Changing an antibody Fv against a bacterial LprI-like protein

The target is a bacterial lysozyme inhibitor LprI-like N-terminal domain-containing protein.

Target sequence: MRFPMTASLSRGLSAALLTALAALPLTLHAQAGAACDPASTAAASRNACAVQAFQEADTALNIRYLDVMQQLPQGKRTGLRHDQNGWIKGRTARCKAATRDSETQPEGPRLYHDCLTAATQERMQALERWLQH

Starting Fv, each chain numbered sequentially: VH: EVQLVESGGGLVQPGGSLRLSCAASGFTKKRGMTHWVRQAPGKGLEWVGAIYISTGNTNYADSVKGRFTISADTSKNTAYLQMNSLRAEDTAVYYCARPDGKDKPLQFAYWGQGTLVTVSS VL: DIQMTQSPSSLSASVGDRVTITCRASQVQQQVLAWYQQKPGKAPKLLIYAPYNLDSGVPSRFSGSGSGTDFTLTISSLQPEDFATYYCQQLDPDGNTFGQGTKVEIK

All structures and binding outcomes here come from computation, and none is measured.

1. Problem: The starting Fv is the template, meaning the best design so far. Its heavy Y52 rests against target Q70 and Q71. What does heavy Y52H do? Solution: Predicted affinity is about the same, so the template stays. Histidine only grazes Q70, and the binder shifts, losing the backbone hydrogen bond from light A50 to target T59. The tyrosine's packing seems dispensable.

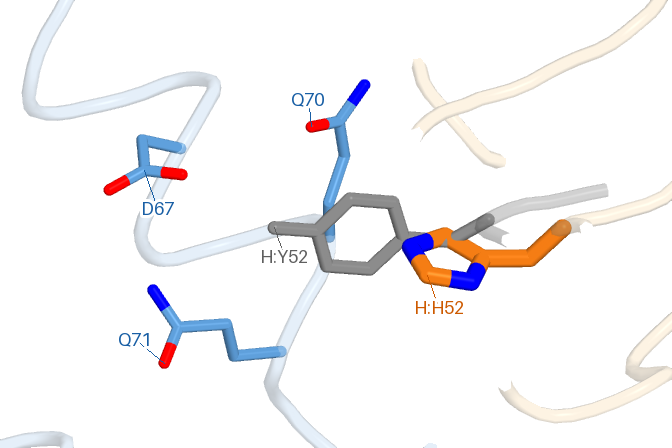
Heavy Y52H near target D67, Q70 and Q71, with the old side chain gray, the new one orange and target residues blue. Each close-up shows one of several predicted models, with close polar atoms joined by dashes; the discussion ignores those that don't recur across predictions.

2. Problem: Heavy P105, in CDR-H3, lies against target I63. How does heavy P105R fare? Solution: The modelled interaction is essentially unchanged, and the template stays. Arginine hardly reaches I63, and the light A50 bond again disappears as the binder moves. Neither contact appears critical.

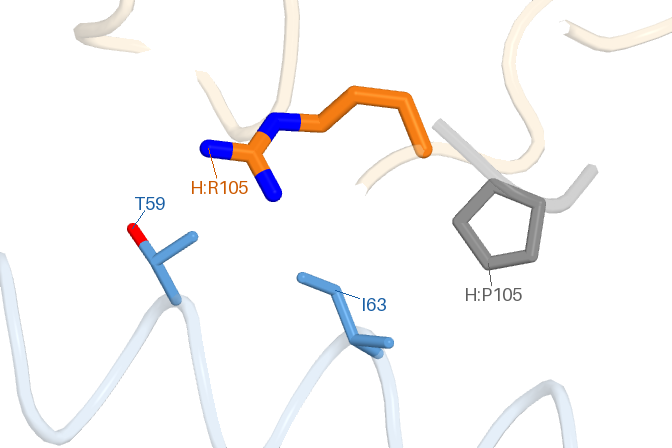
Heavy P105R with target T59 and I63.

3. Problem: Heavy P105 touches target I63, light Y52 contacts target Q55 and hydrogen-bonds to D58, and light D94 forms salt bridges with target R77 and R81. What follows from heavy P105A + light Y52F + light D94E? Solution: The variant is a far poorer predicted binder and is dropped. No reliable pose emerges. Losing the tyrosine hydroxyl or lengthening the acid could matter, but the changes cannot be separated.

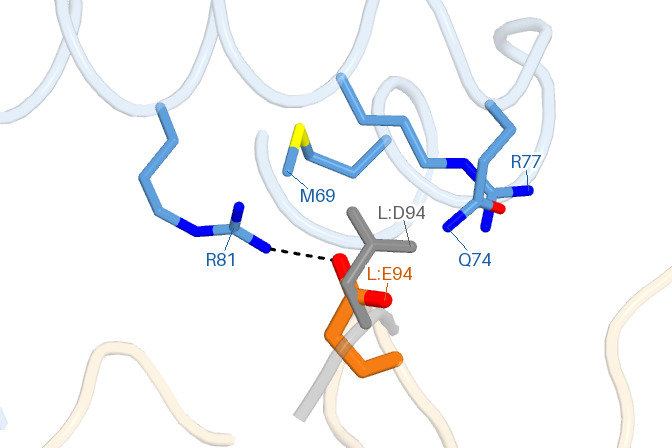
Light D94E with target M69, Q74, R77 and R81.

4. Problem: Light Y52, in CDR-L2, lies against target Q55 and D58, hydrogen-bonding to the latter. What about light Y52I? Solution: This is predicted to weaken binding greatly, and the template stays. The complex cannot be modelled with confidence. Isoleucine has neither a flat ring nor a hydroxyl, so it probably suits this polar helix surface poorly.

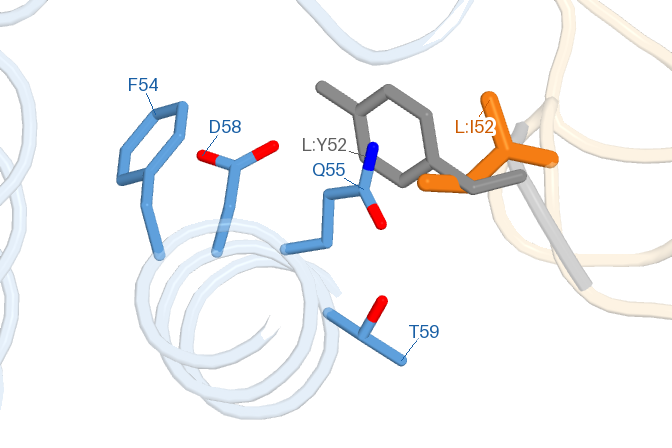
Light Y52I with target F54, Q55, D58 and T59.

5. Problem: Heavy T58, in CDR-H2, has no consistent contact with the target. Does heavy T58F matter? Solution: Predicted affinity is higher, and this variant becomes the template. The binder shifts, yet phenylalanine makes no consistent contact either, so the contacts leave the gain unexplained.

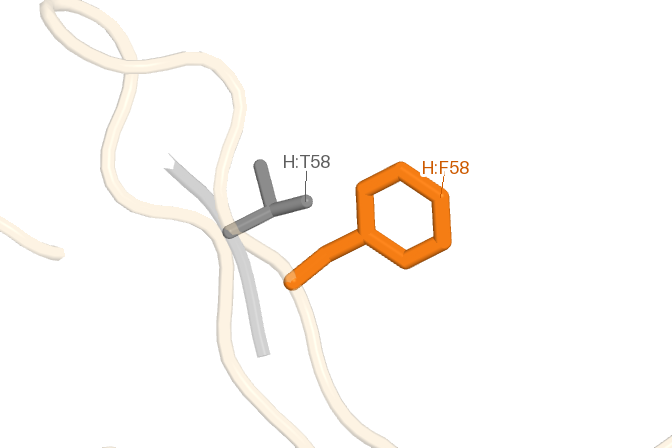
Heavy T58F, with no target residue close enough to draw.

6. Problem: Light D92, in CDR-L3, forms a salt bridge with target R81. What is the effect of light D92Y? Solution: The modelled interaction gets weaker, so the change is discarded. Tyrosine merely brushes target L66. The binder moves, bringing heavy R31 near the like-charged target R64 and breaking the hydrogen bond from light Q30 to target N62. The lost charge pair likely contributes.

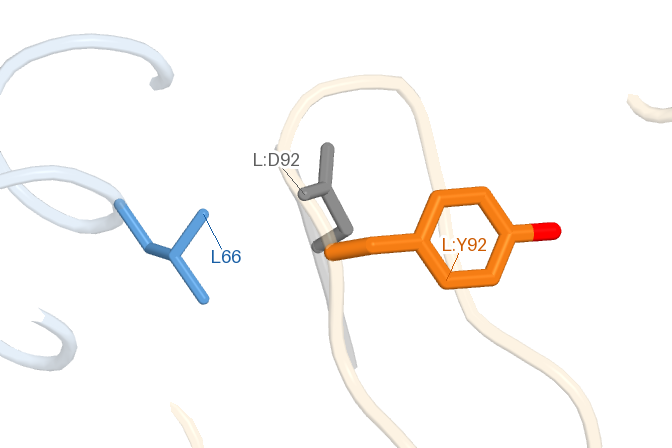
Light D92Y with target L66, the old binder laid onto the new pose.

7. Problem: Heavy L106 sits against target L66 and Q70, light V32 against target N62 and L66, and light D92 pairs with target R81. How does heavy L106E + light V32I + light D92E compare? Solution: It is a poorer predicted binder, and the template stays. Light I32 adds contact with target Y65, while light E92 hydrogen-bonds to Y65 and keeps the salt bridge. Heavy E106, however, loses its hold on the target. Putting a charge beside hydrophobic L66 is a plausible cost, though it is not tested alone.

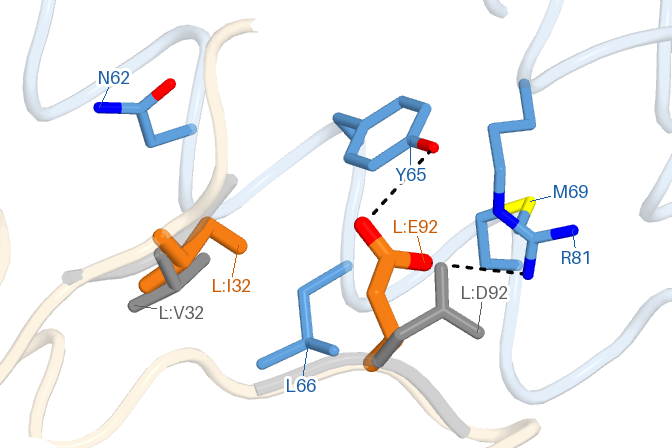
Light V32I + light D92E with target N62, Y65, L66, M69 and R81.

8. Problem: Heavy T55 grazes target Q70, and light L91 grazes target L66. Light Q30 hydrogen-bonds to target N62, Q84 and, through backbone, N85, and touches Y65 and I88. What does heavy T55N + light Q30N + light L91I do? Solution: The combination is predicted to strengthen binding and becomes the template. Heavy N55 hydrogen-bonds to the Q70 backbone, light I91 settles against L66, and light Q31 picks up I88. Light N30 keeps only the Y65 and N85 contacts. The added bond and packing may outweigh those losses, but no single change can be credited.

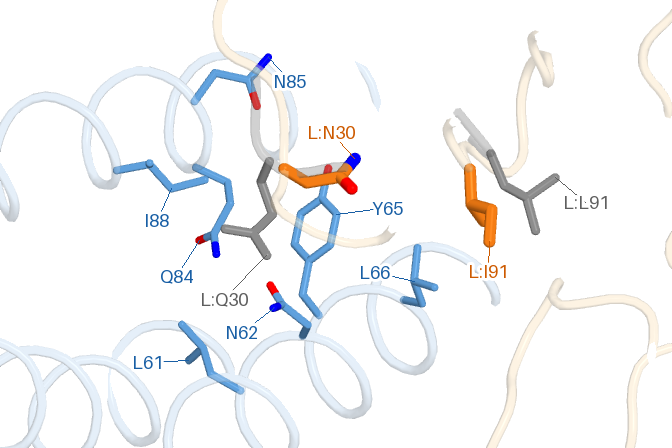
Light Q30N + light L91I with target N62, Y65, L66, Q84, N85 and I88.

9. Problem: Heavy N57 just reaches target R77, heavy L106 covers target L66 and Q70, and light D92 pairs with target R81. What results from heavy N57Q + heavy L106N + light D92T? Solution: Predicted affinity is much lower, and the template stays. Heavy Q57 skims target Q70 and the L72 to Q74 stretch, heavy N106 hydrogen-bonds to Q70, and light T92 only brushes L66. Giving up both hydrophobic packing and a salt bridge probably costs more than the new bonding returns.

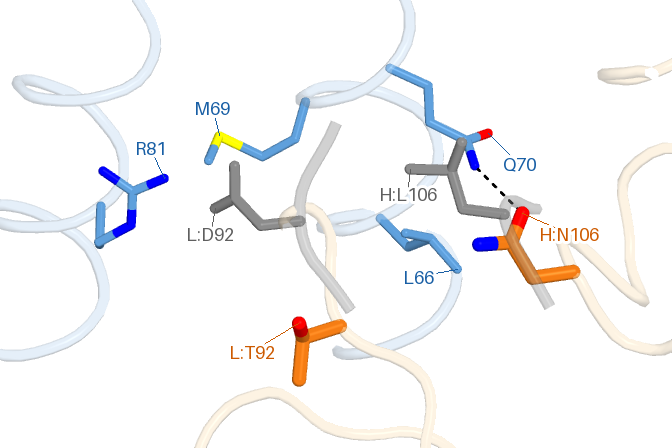
Heavy L106N + light D92T with target L66, M69, Q70 and R81.

10. Problem: Light Q31 touches target I88, light Y52 contacts target Q55 and hydrogen-bonds to D58, and light N53 hydrogen-bonds to target T59. How does light Q31I + light Y52F + light N53K fare? Solution: The changes are predicted to weaken binding and are not kept. In a shifted pose, light I31 grazes target N62, while light F52 and K53 make no lasting contact. The missing CDR-L2 hydrogen bonds are a likely cause, though not an isolated one.

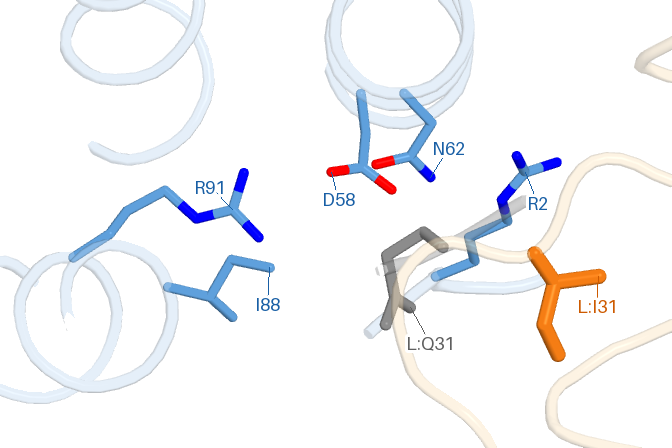
Light Q31I with target D58, N62, I88 and R91.

11. Problem: Light P93 rests on target M69. What does light P93E do? Solution: Predicted affinity is about level, so the template stays. In a different pose, glutamate hydrogen-bonds to target Y65 and forms a salt bridge with R81. These gains may only offset the lost packing and the cost of taking a charge out of water.

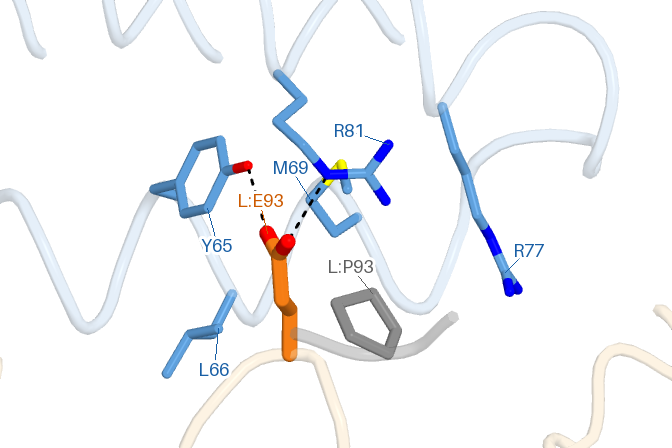
Light P93E with target Y65, L66, M69, R77 and R81.

12. Problem: Light Q29 hydrogen-bonds to target N85, light Y52 contacts target Q55 and D58, and light D94 pairs with target R77 and R81. What about light Q29N + light Y52R + light D94I? Solution: The modelled interaction gets far weaker, and the variant is dropped. There is no trustworthy pose to inspect. Removing the tyrosine fits the earlier losses at that position, and isoleucine cannot form salt bridges, but the share of each is unknown.

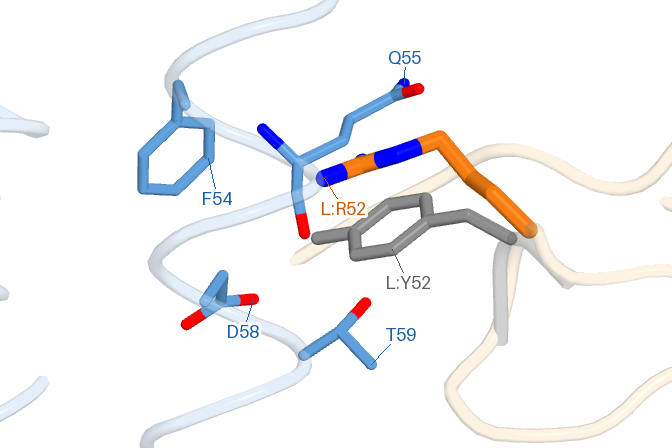
Light Y52R with target F54, Q55, D58 and T59, the variant laid onto the earlier design's pose.

13. Problem: Light Q31, in CDR-L1, lies against target I88. What is the effect of light Q31K? Solution: The variant is a poorer predicted binder, and the template stays. Lysine forms a salt bridge with target D58, but the binder shifts, taking light V28 off target I88 and K89 and heavy P105 off target L66. The lost packing may outweigh the charge pair.

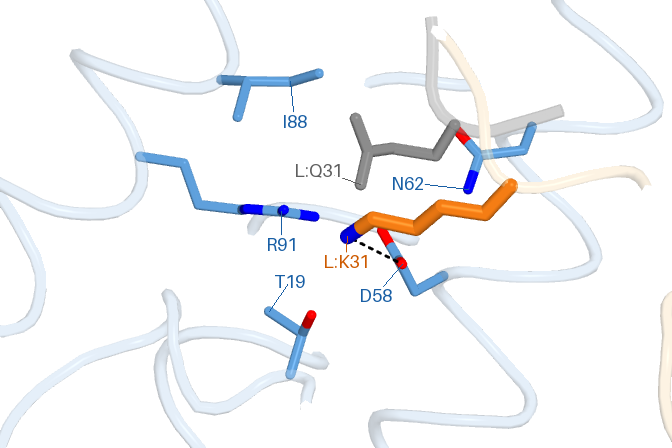
Light Q31K with target D58, N62, I88 and R91.

14. Problem: Heavy Y52 now has no consistent target contact, light Q31 touches target I88, and light P93 touches target M69. How does heavy Y52R + light Q31K + light P93E compare? Solution: Predicted affinity is higher, and this becomes the template. In a different pose, heavy R52 lies against target Q71 and light K31 makes a backbone hydrogen bond with target N62. Light E93 hydrogen-bonds to target Y65 and nestles among Y65, M69 and R81. Neither light change helps alone, so the gain may come from the arginine or from the changes acting together.

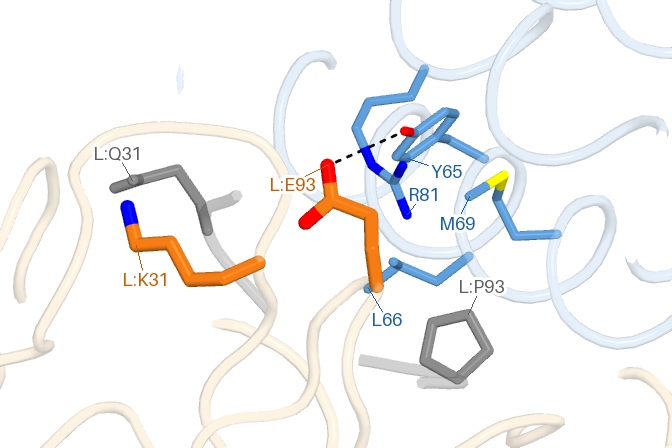
Light P93E + light Q31K with target Y65, L66, M69 and R81, the old binder laid onto the new pose.

15. Problem: Heavy M33 touches target Q70, heavy N57 hydrogen-bonds to the backbone of target Q70, Q71 and L72, and heavy F58 makes a backbone hydrogen bond with target Q74. What follows from heavy M33I + heavy N57D + heavy F58Q? Solution: This is predicted to weaken binding sharply, and the template stays. Heavy I33 keeps the Q70 contact, but heavy D57 only grazes L72 and heavy Q58 disengages. Aspartate lacks the amide that lets asparagine donate to backbone carbonyls, which may explain part of the loss.

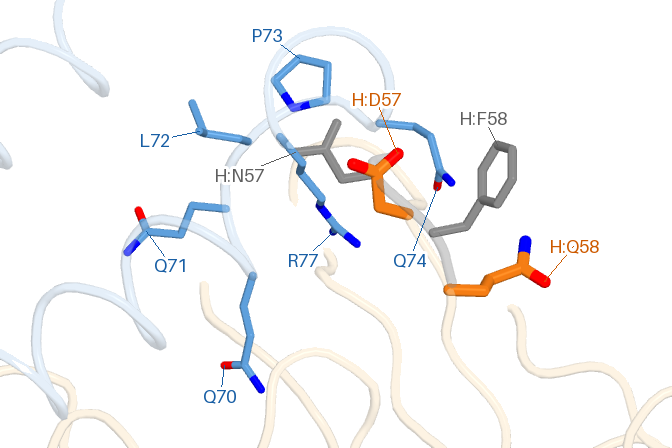
Heavy N57D + heavy F58Q with target Q70, Q71, L72, P73, Q74 and R77.

The best design overall is variant 14, a far better predicted binder than the start, with a confidently modelled interface. It carries heavy Y52R + T55N + T58F and light Q30N + Q31K + L91I + P93E.

Final sequence: VH: EVQLVESGGGLVQPGGSLRLSCAASGFTKKRGMTHWVRQAPGKGLEWVGAIRISNGNFNYADSVKGRFTISADTSKNTAYLQMNSLRAEDTAVYYCARPDGKDKPLQFAYWGQGTLVTVSS VL: DIQMTQSPSSLSASVGDRVTITCRASQVQNKVLAWYQQKPGKAPKLLIYAPYNLDSGVPSRFSGSGSGTDFTLTISSLQPEDFATYYCQQIDEDGNTFGQGTKVEIK

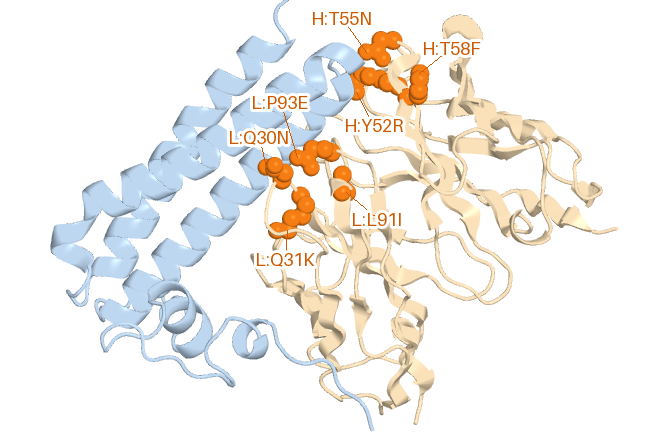
The final complex, with the target pale blue, the binder pale orange and side chains that differ from the start as orange spheres.

Against this target, the predictions favor hydrophobic side chains at heavy L106 and light V32, covering the helix face around target I63 and L66. Around that patch they favor polar partners: an amide at heavy N57 for the backbone of target Q70 to L72, an amide at light N30 by target Y65 and N85, and light E93 beside target Y65 and R81. The last is favored only together with heavy R52 and light K31. Heavy F58 helps, for reasons the contacts do not show.

The predictions also favor keeping light Y52, since every variant replacing it fares worse. The same holds for light D92 and D94, although D94 is only changed in combinations and neither contacts the target in the final pose. Avoid polar replacements for heavy L106 and an acid at heavy N57, bearing in mind that these too are tested only alongside other changes, and avoid buying a new salt bridge at the expense of existing packing.